The binder covers a patch of a DUF2778 domain-containing protein from Cyanobacteriota where aromatic side chains on strands, together with the adjoining loops, lie beside a helix bearing acidic residues. The binder is a nanobody of 116 residues. Every structure and binding outcome here comes from computation, and none has been measured.

Target sequence: MPLTASSDLIYGSLKLVYRDGQYIDYIATSGCQQWQQPGDEWARGKGPIPAGFDYRIPTTPYWLPTRGIEGFFFHITPDPVSSLGDTRSELGIHFDANAPGSAGCIVLKNFSGWQRFCDRMEAIAKSGIKSIPLSVNYH

Starting nanobody sequence: EVQLVESGGGLVQAGGSLRLFCAASGFTVSEYFIAWLRQAPGKRREWVALINLDGTTQYADSVKDRFTISRDNAKNTVSLQMNSLKPEDTAIYFCARITFSLRYLWGQGTQVTVSS

Folding the sequences together gives this model.
């Protein structure tokens, strides 16, 4: 049975949720520091990942060669997403230890947590599951 | 034994070409991210090229359009074709297996020296 994922800015978390409601929780954030509130998600280049879409996370990342990051990136789909003329694109999950956060992406800031997340995603990928649903929530 | 063995390094004139090979044993190359990294004298080890599980490739800007990484699943090898070599490409080149969580298995490296 497929896992689902959820992100909740109030608790600063990304959860991998099993069918029985048990979950693995990872410390995560989305959006630039000043733009991490509900209602900020359409602040282009700054806001967190928008709620209200049927997102999916691939279980296999790809290498992101951007200088200063040079690491794995889970590209969230659909890409782009739009509402009432506003558009957000290139949303994903990655590691970034920098304090300001990363606009639009779900960011894990603790490296050991990132390694555990990636180990879990590798196990899911190798079981034959290519993507899992992602629910983005704001309270 | 789980290991990577690099070969194909050597001395070459600027503008020349070399092909490096990475032979894997004890695991299947298509189940991991495989990369080439290099370490020039006095510098930190830097990534050069990577082949993803699905076969797509990524390159450092400094080698893009000159180097090509490829994978031969039947031979369980990865190779790096290096064209238009420059003296700044002089380095020890390492093959690496990388897990999703950035855990590395390294080969011993092969020296590439580009003379002007």
């Amino acid at each position: 049975m497929p896992l689902t994922a959820s992100s909740d800015l109030i608790y600063g978390s990304l959860k991998l949720v099993y069918r029985d409601g048990q979950y693995i929780d990872y410390i995560a954030t989305s959006g630039c520091q000043q733009w991490q509130q509900p209602g900020d998600e359409w602040a282009r280049g700054k806001g967190p990942i928008p709620a209200g879409f049927d997102y999916r996370i691939p279980t296999t990342p790809y290498w992101l060669p951007t200088r200063g990051i040079e690491g794995f990136f889970f590209h969230i789909t659909p890409d782009p997403v739009s509402s009432l003329g506003d558009t957000r694109s290139e949303l994903g999950i990655h590691f970034d230890a920098n304090a300001p956060g990363s606009a639009g992406c779900i960011v894990l800031k603790n490296f050991s947590g990132w390694q555990r997340f990636c180990d879990r995603m590798e196990a899911i990928a190798k079981s034959g599951i290519k993507s899992i649903p992602l629910s983005v929530n704001y309270h | 034994e789980v290991q990577l063995v690099e070969s194909g390094g050597g001395l070459v004139q600027a503008g020349g070409s070399l092909r490096l090979f990475c032979a894997a044993s004890g695991f299947t190359v298509s189940e991991y991210f495989i990369a080439w990294l290099r370490q020039a004298p006095g510098k930190r080890r830097e990534w050069v090229a990577l082949i993803n599980l699905d076969g797509t490739t990524q390159y450092a800007d400094s080698v893009k359009d000159r180097f090509t990484i490829s994978r031969d699943n039947a031979k369980n090898t990865v190779s790096l074709q290096m064209n238009s070599l420059k003296p700044e490409d002089t380095a020890i080149y390492f093959c690496a297996r990388i897990t999703f969580s950035l855990r590395y298995l390294w080969g011993q490296g092969t020296q590439v020296t580009v003379s002007s």

Residues are numbered sequentially along each chain, without an antibody numbering scheme. At the outset, the binder's CDR3 reaches both the target's helix, from Gln115 to Ala125, and its aromatic Trp63 and Phe72. CDR1, CDR2 and framework Trp47 cover the neighboring strand and loop surface. Each variant is made from, and compared with, the current lead, initially the starting design.

## Leu53 to Asn and Leu102 to Trp

Binding-wise, the variant combining Leu53 to Asn and Leu102 to Trp is predicted to be severely impaired. In the lead, CDR2 Leu53 rests on target Thr60, and CDR3 Leu102 on target Trp63 and Phe72. The variant cannot be placed reliably. Added polarity at 53 or crowding at 102 could be responsible, but the two cannot be separated.

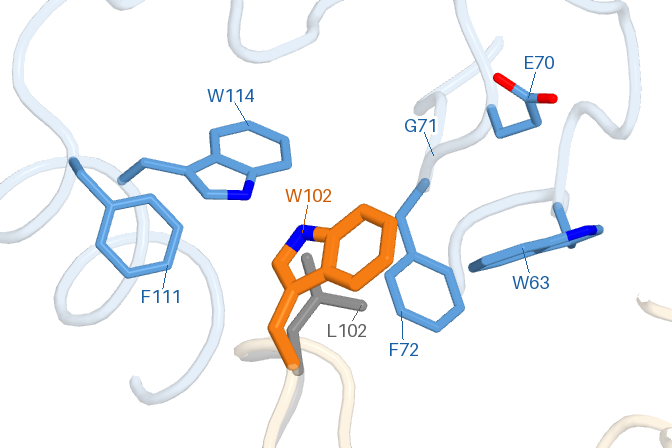
Leu102 to Trp near target Trp63 and Phe72, with the old side chain gray, the new one orange and target residues blue. Throughout, dashed lines are the polar contacts of just the one model drawn; the description keeps to bonds found in a majority of the models.

## Phe100 to Lys

Phe100 to Lys is evaluated for its effect on binding, and the computed call is strongly unfavorable. This CDR3 ring sits between target Thr60 and Pro61 and the helix residues Cys118, Met121, Glu122 and Ala125. Lysine yields no dependable pose, plausibly because it puts a flexible, charged chain into a largely nonpolar niche.

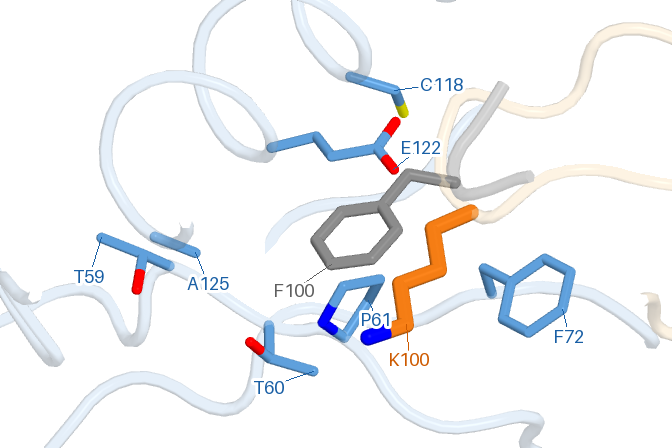
Phe100 to Lys beside target Pro61, Cys118 and Glu122.

## Phe100 to Leu

Carrying Phe100 to Leu, the binder forms a predicted interaction far weaker than that of the current lead. Leucine is hydrophobic, yet it too leaves the binding mode unresolved. The niche between the target's loop and helix therefore seems to need the size and flatness of a ring.

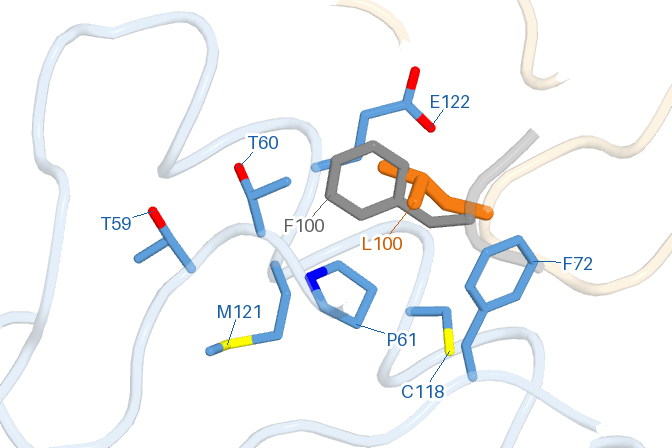
Phe100 to Leu beside target Pro61, Cys118 and Met121.

## Arg103 to Gly

If Arg103 to Gly is applied, binding is expected to go down. The CDR3 arginine forms a salt bridge with target Asp119, and the glycine variant has no well-defined pose. Losing the charge pair is a likely cause, although glycine may also loosen the loop.

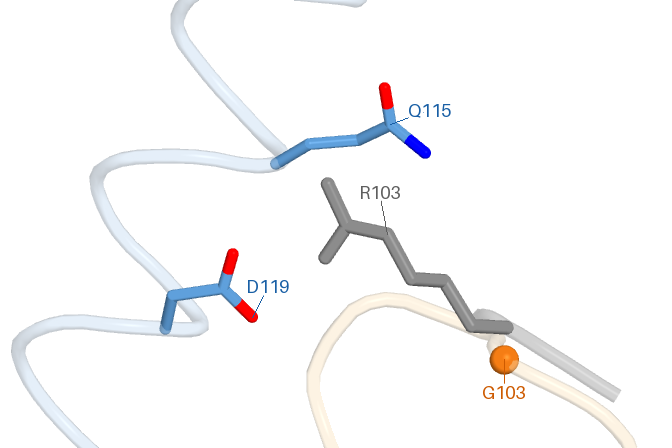
Arg103 to Gly opposite target Gln115 and Asp119.

## Thr99 to Lys

The Thr99 to Lys variant shows improved predicted binding. The CDR3 threonine only grazes target Phe72 and Glu122, whereas lysine lies against Glu122. A long, positive side chain plausibly suits this acidic helix, though no salt bridge appears.

Binder Leu102 also gains contact with target Gly71, and binder Arg103 with target Gln115. In CDR2, Asn52 loses its hydrogen bond to the target's Trp63 backbone, and Leu53 leaves target Thr60. This variant becomes the current lead.

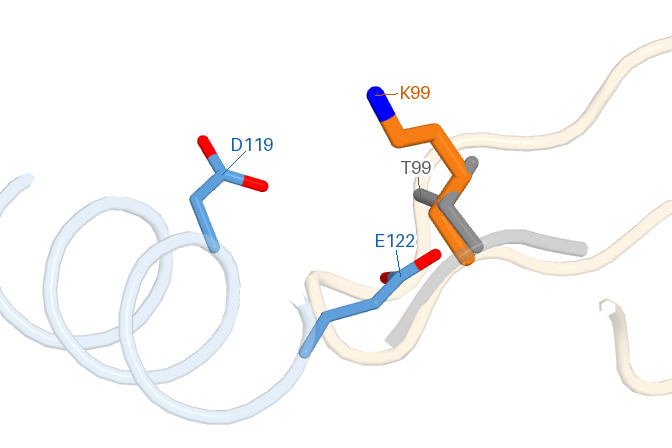
Thr99 to Lys near target Asp119 and Glu122.

## Phe33 to Tyr and Tyr104 to Ile

For Phe33 to Tyr together with Tyr104 to Ile, the computed call is strongly unfavorable. CDR1 Phe33 lies on target Pro61 and Phe72, while CDR3 Tyr104 just brushes target Trp63. No convincing complex emerges. The added hydroxyl at 33 may fit poorly, or the loop may miss its ring at 104, and neither mutation can be blamed alone.

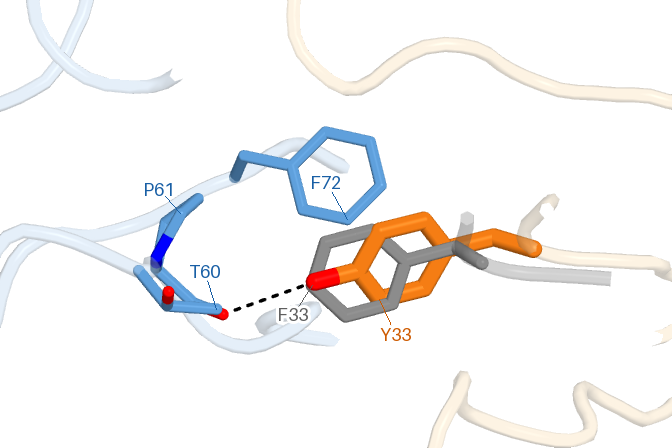
Phe33 to Tyr near target Thr60, Pro61 and Phe72.

## Phe100 to Tyr

With Phe100 to Tyr, the modelled interaction is weaker than that of the current lead. Tyrosine keeps much of the packing, reaches target Phe74, and hydrogen-bonds to target Thr60 and the Thr59 backbone. However, it gives up contact with target Ala125 and the backbone hydrogen bond to Glu122, while binder Leu102 leaves target Gly71. Accommodating the hydroxyl seems to shift the loop, at a cost the new bonds do not repay.

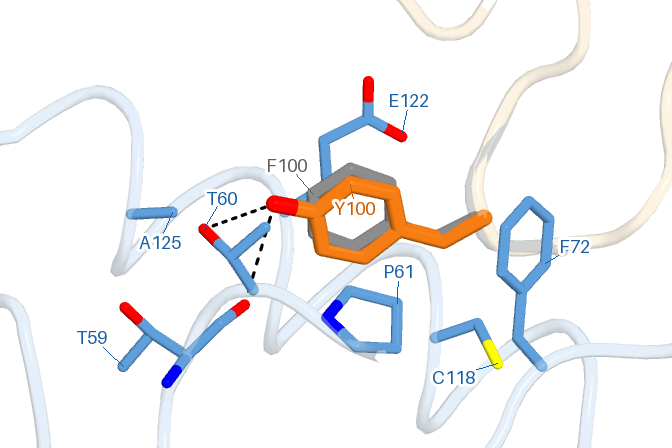
Phe100 to Tyr among target Thr59, Thr60, Cys118 and Glu122.

## Phe100 to Met and Ser101 to Tyr

If Phe100 to Met and Ser101 to Tyr are applied together, predicted binding drops sharply. The variant finds no reliable placement. It lacks both the ring at 100 and the small serine, which hydrogen-bonds to target Asp119 and, through backbone, to Gln115. Losing the ring could suffice, judging by earlier variants, so the effect of Tyr101 remains unknown.

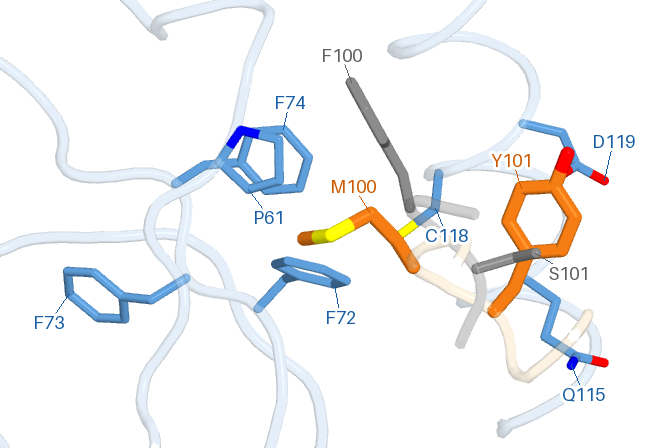
Phe100 to Met and Ser101 to Tyr, laid onto the earlier design's pose near target Phe72, Gln115 and Asp119.

## Glu31 to Met and Leu102 to Met

Binding-wise, the variant with Glu31 to Met and Leu102 to Met is predicted to be improved. In CDR1, Glu31 hardly reaches target Lys126, whereas methionine packs against it, presumably along its nonpolar stem. Met102 keeps the leucine's contacts with target Trp63, Gly71 and Phe72, and its flexibility may ease the fit. Either mutation could account for the gain, and both pass into the current lead.

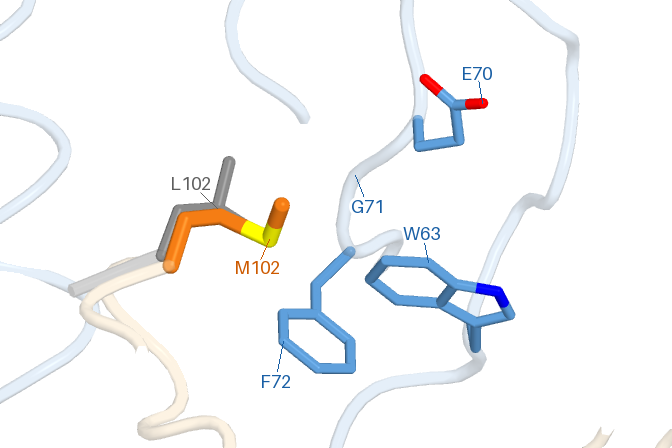
Leu102 to Met against target Trp63, Gly71 and Phe72.

## Gln58 to Met

Gln58 to Met receives an unfavorable call for predicted binding. In the current lead, this CDR2 glutamine rests on target Trp63 and hydrogen-bonds to its backbone. Methionine lies on target Tyr62 and Pro65 instead, and binder Phe33 loses a contact with target Thr60. The exposed backbone probably favors a polar partner.

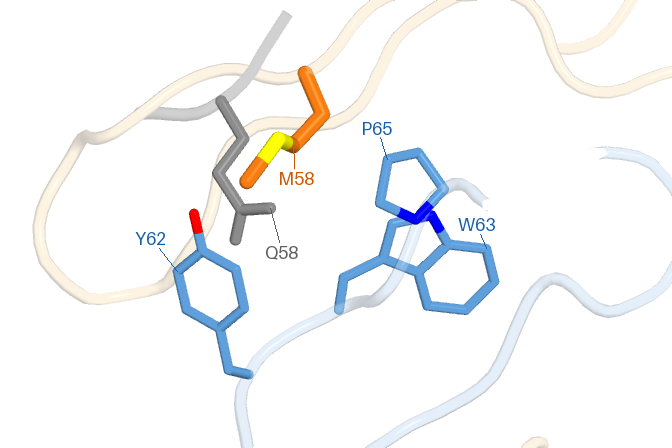
Gln58 to Met beside target Tyr62, Trp63 and Pro65.

## Tyr104 to Ala

Carrying Tyr104 to Ala, the binder is expected to hold the target more weakly than the current lead does. The tyrosine only skims target Trp63, and alanine makes no lasting contact. Binder Ser101 also loses its hydrogen bond to target Asp119, suggesting that the ring helps hold CDR3 in shape.

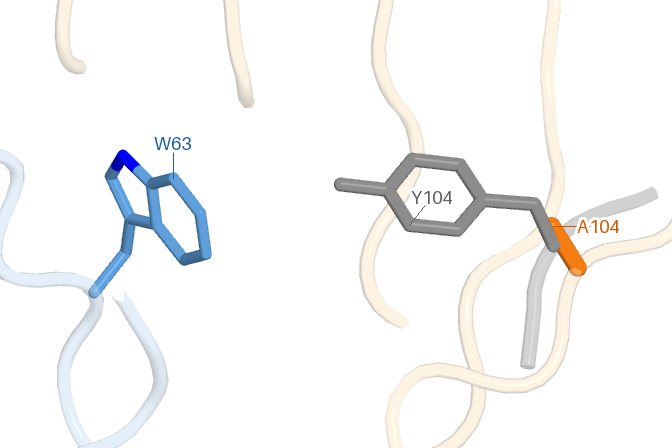
Tyr104 to Ala near target Trp63.

## Phe33 to Ala

If Phe33 to Ala is applied, predicted binding goes up. The ring lies on target Thr60, Pro61 and Phe72, whereas alanine scarcely reaches Phe72. Binder Leu50 now meets target Phe72, and binder Asn52 contacts target Thr60 and hydrogen-bonds to the Pro61 backbone.

Removing bulk apparently lets CDR2 settle closer. That seems to outweigh the contacts lost between binder Phe100 and target Ala125, and between binder Arg103 and target Gln115. Ala33 is carried into the current lead.

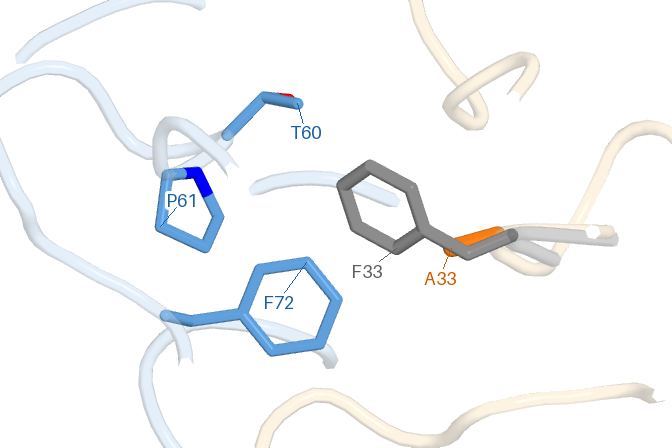
Phe33 to Ala facing target Thr60, Pro61 and Phe72.

## Ile98 to Phe

The Ile98 to Phe variant is impaired in predicted binding. Both side chains at this CDR3 position contact target Trp63 and Phe72, so the ring finds no new partner. Binder Ser101 loses its backbone hydrogen bond to target Gln115, perhaps because the extra bulk displaces the loop.

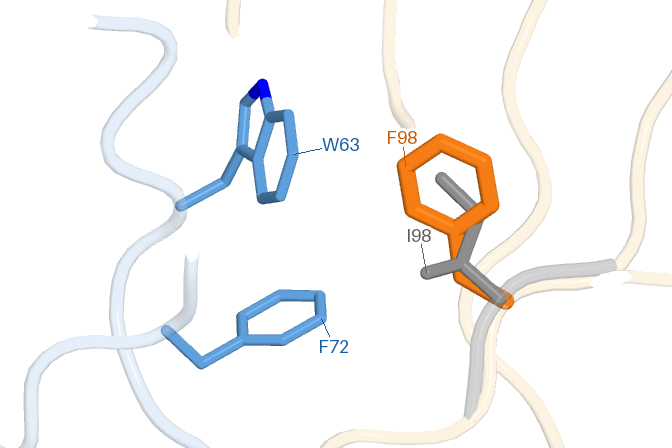
Ile98 to Phe against target Trp63 and Phe72.

## Asp54 to Glu

For Asp54 to Glu, the computed call is neutral. The longer CDR2 side chain keeps contact with target Thr60 and adds a salt bridge to target Lys130. Binder Arg103 gains a hydrogen bond to target Gln115, but binder Asn52 loses its bond to the target's Pro61 backbone. Binder Phe100 trades target Phe72 for Ala125. Gains and losses appear to cancel, and the lead keeps Asp54.

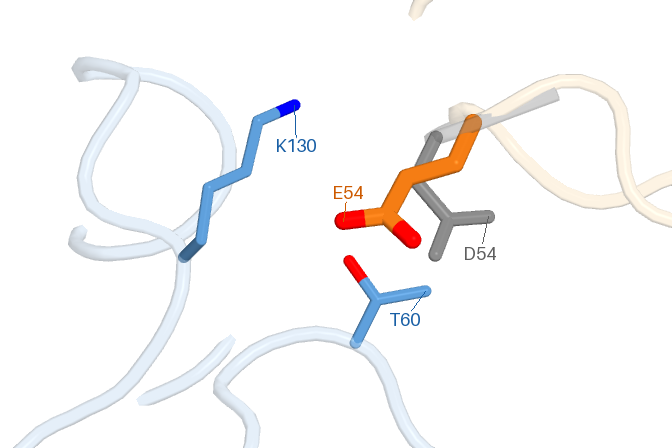
Asp54 to Glu near target Thr60 and Lys130.

## Ile34 to Thr

With Ile34 to Thr, the predicted interaction roughly matches that of the current lead. Neither residue at this CDR1 position makes sustained contact with the target, which probably explains the indifference. Ile34 is retained.

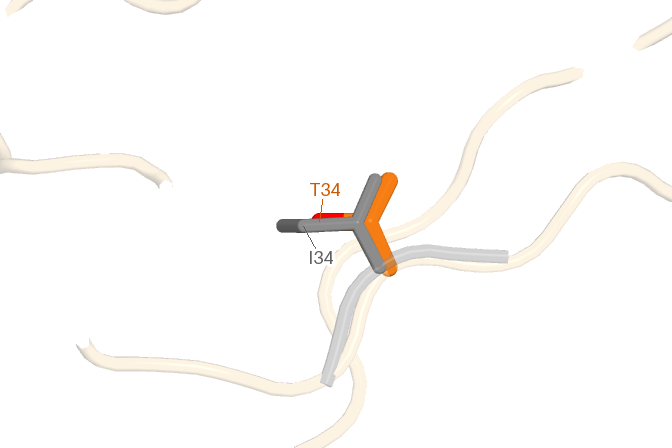
Ile34 to Thr, with no target residue close enough to draw.

## Thr28 to Pro

If Thr28 to Pro is applied, binding is expected to stay about flat. This CDR1 position has no stable target contact before or after, and the loop seems to tolerate proline's rigidity. The mutation is not carried forward.

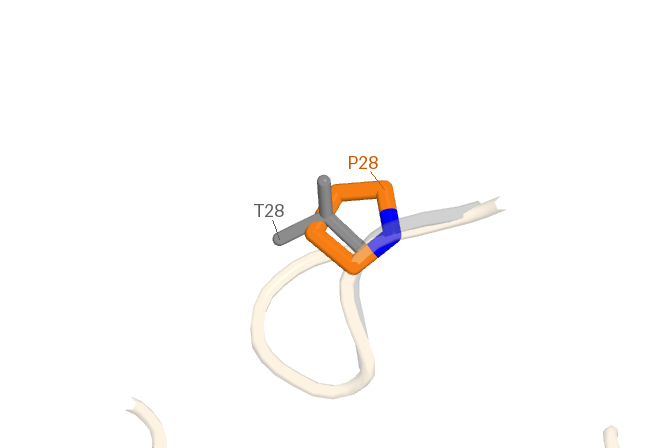
Thr28 to Pro, with no target residue near enough to show.

## Leu53 to Trp

Binding-wise, the Leu53 to Trp variant is predicted to be greatly impaired. In the current lead, the leucine sits on target Ala125 and Lys126. Tryptophan keeps these contacts and adds packing and a hydrogen bond with target Thr60.

However, binder Tyr32 loses its packing and hydrogen bond with target Lys126, suggesting that the indole crowds it away. Framework Arg44 also leaves the like-charged target Arg67, which ought to help, so the contacts only partly explain so large a decline.

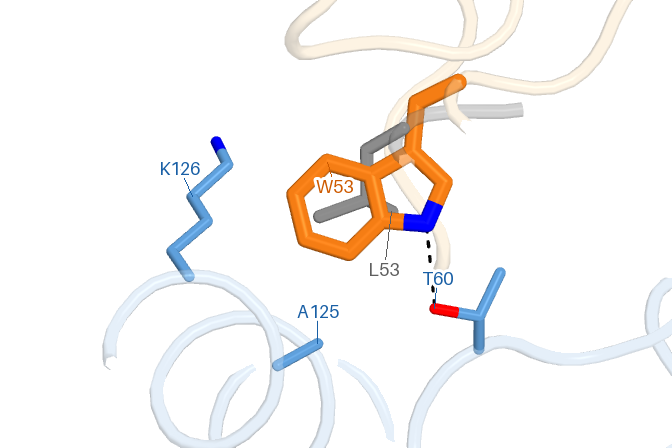
Leu53 to Trp among target Thr60, Ala125 and Lys126.

## What the target asks of a binder

The best design overall combines Glu31 to Met, Phe33 to Ala, Thr99 to Lys and Leu102 to Met. Its predicted binding is far better than that of the starting design, although the modelled interface is only moderately certain.

Final nanobody sequence: EVQLVESGGGLVQAGGSLRLFCAASGFTVSMYAIAWLRQAPGKRREWVALINLDGTTQYADSVKDRFTISRDNAKNTVSLQMNSLKPEDTAIYFCARIKFSMRYLWGQGTQVTVSS

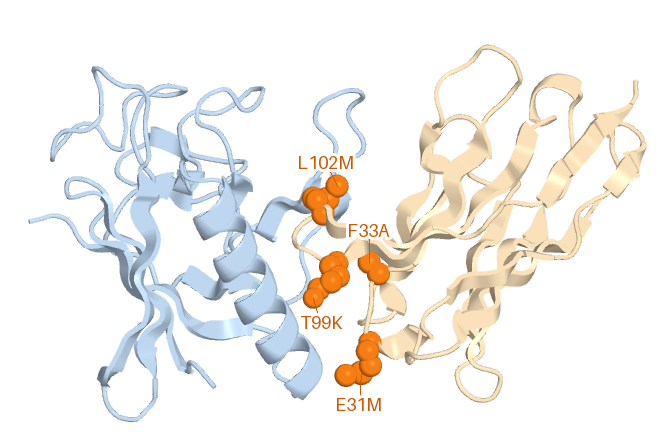
The whole final complex, with the target pale blue, the binder pale orange and side chains that differ from the start as orange spheres.

The predictions favor a CDR3 anchored by Phe100, between the target's Thr60–Pro61 loop and its helix. Along that helix they favor positive Lys99 and Arg103 facing target Glu122 and Asp119, with Ser101 supplying hydrogen bonds. Over target Trp63 and Phe72, they favor the aliphatic side chains of binder Ile98 and Met102, with Tyr104 apparently supporting the loop.

Outside CDR3, the preferred binder has a small residue at 33 and polar Asn52 and Gln58 for the target's exposed backbone. Its Met31, Tyr32 and Leu53 gather around target Lys126, though the benefit of Met31 is seen only together with Met102. Binder positions 28, 34 and 54 tolerate the mutations tried.

The predictions disfavor replacing the binder's Phe100, even with tyrosine, stripping the side chains from 103 or 104, removing the amide at 58, and placing large rings at 53 or 98. On this surface, an added contact appears worthwhile only when it costs little of the surrounding packing and hydrogen bonding.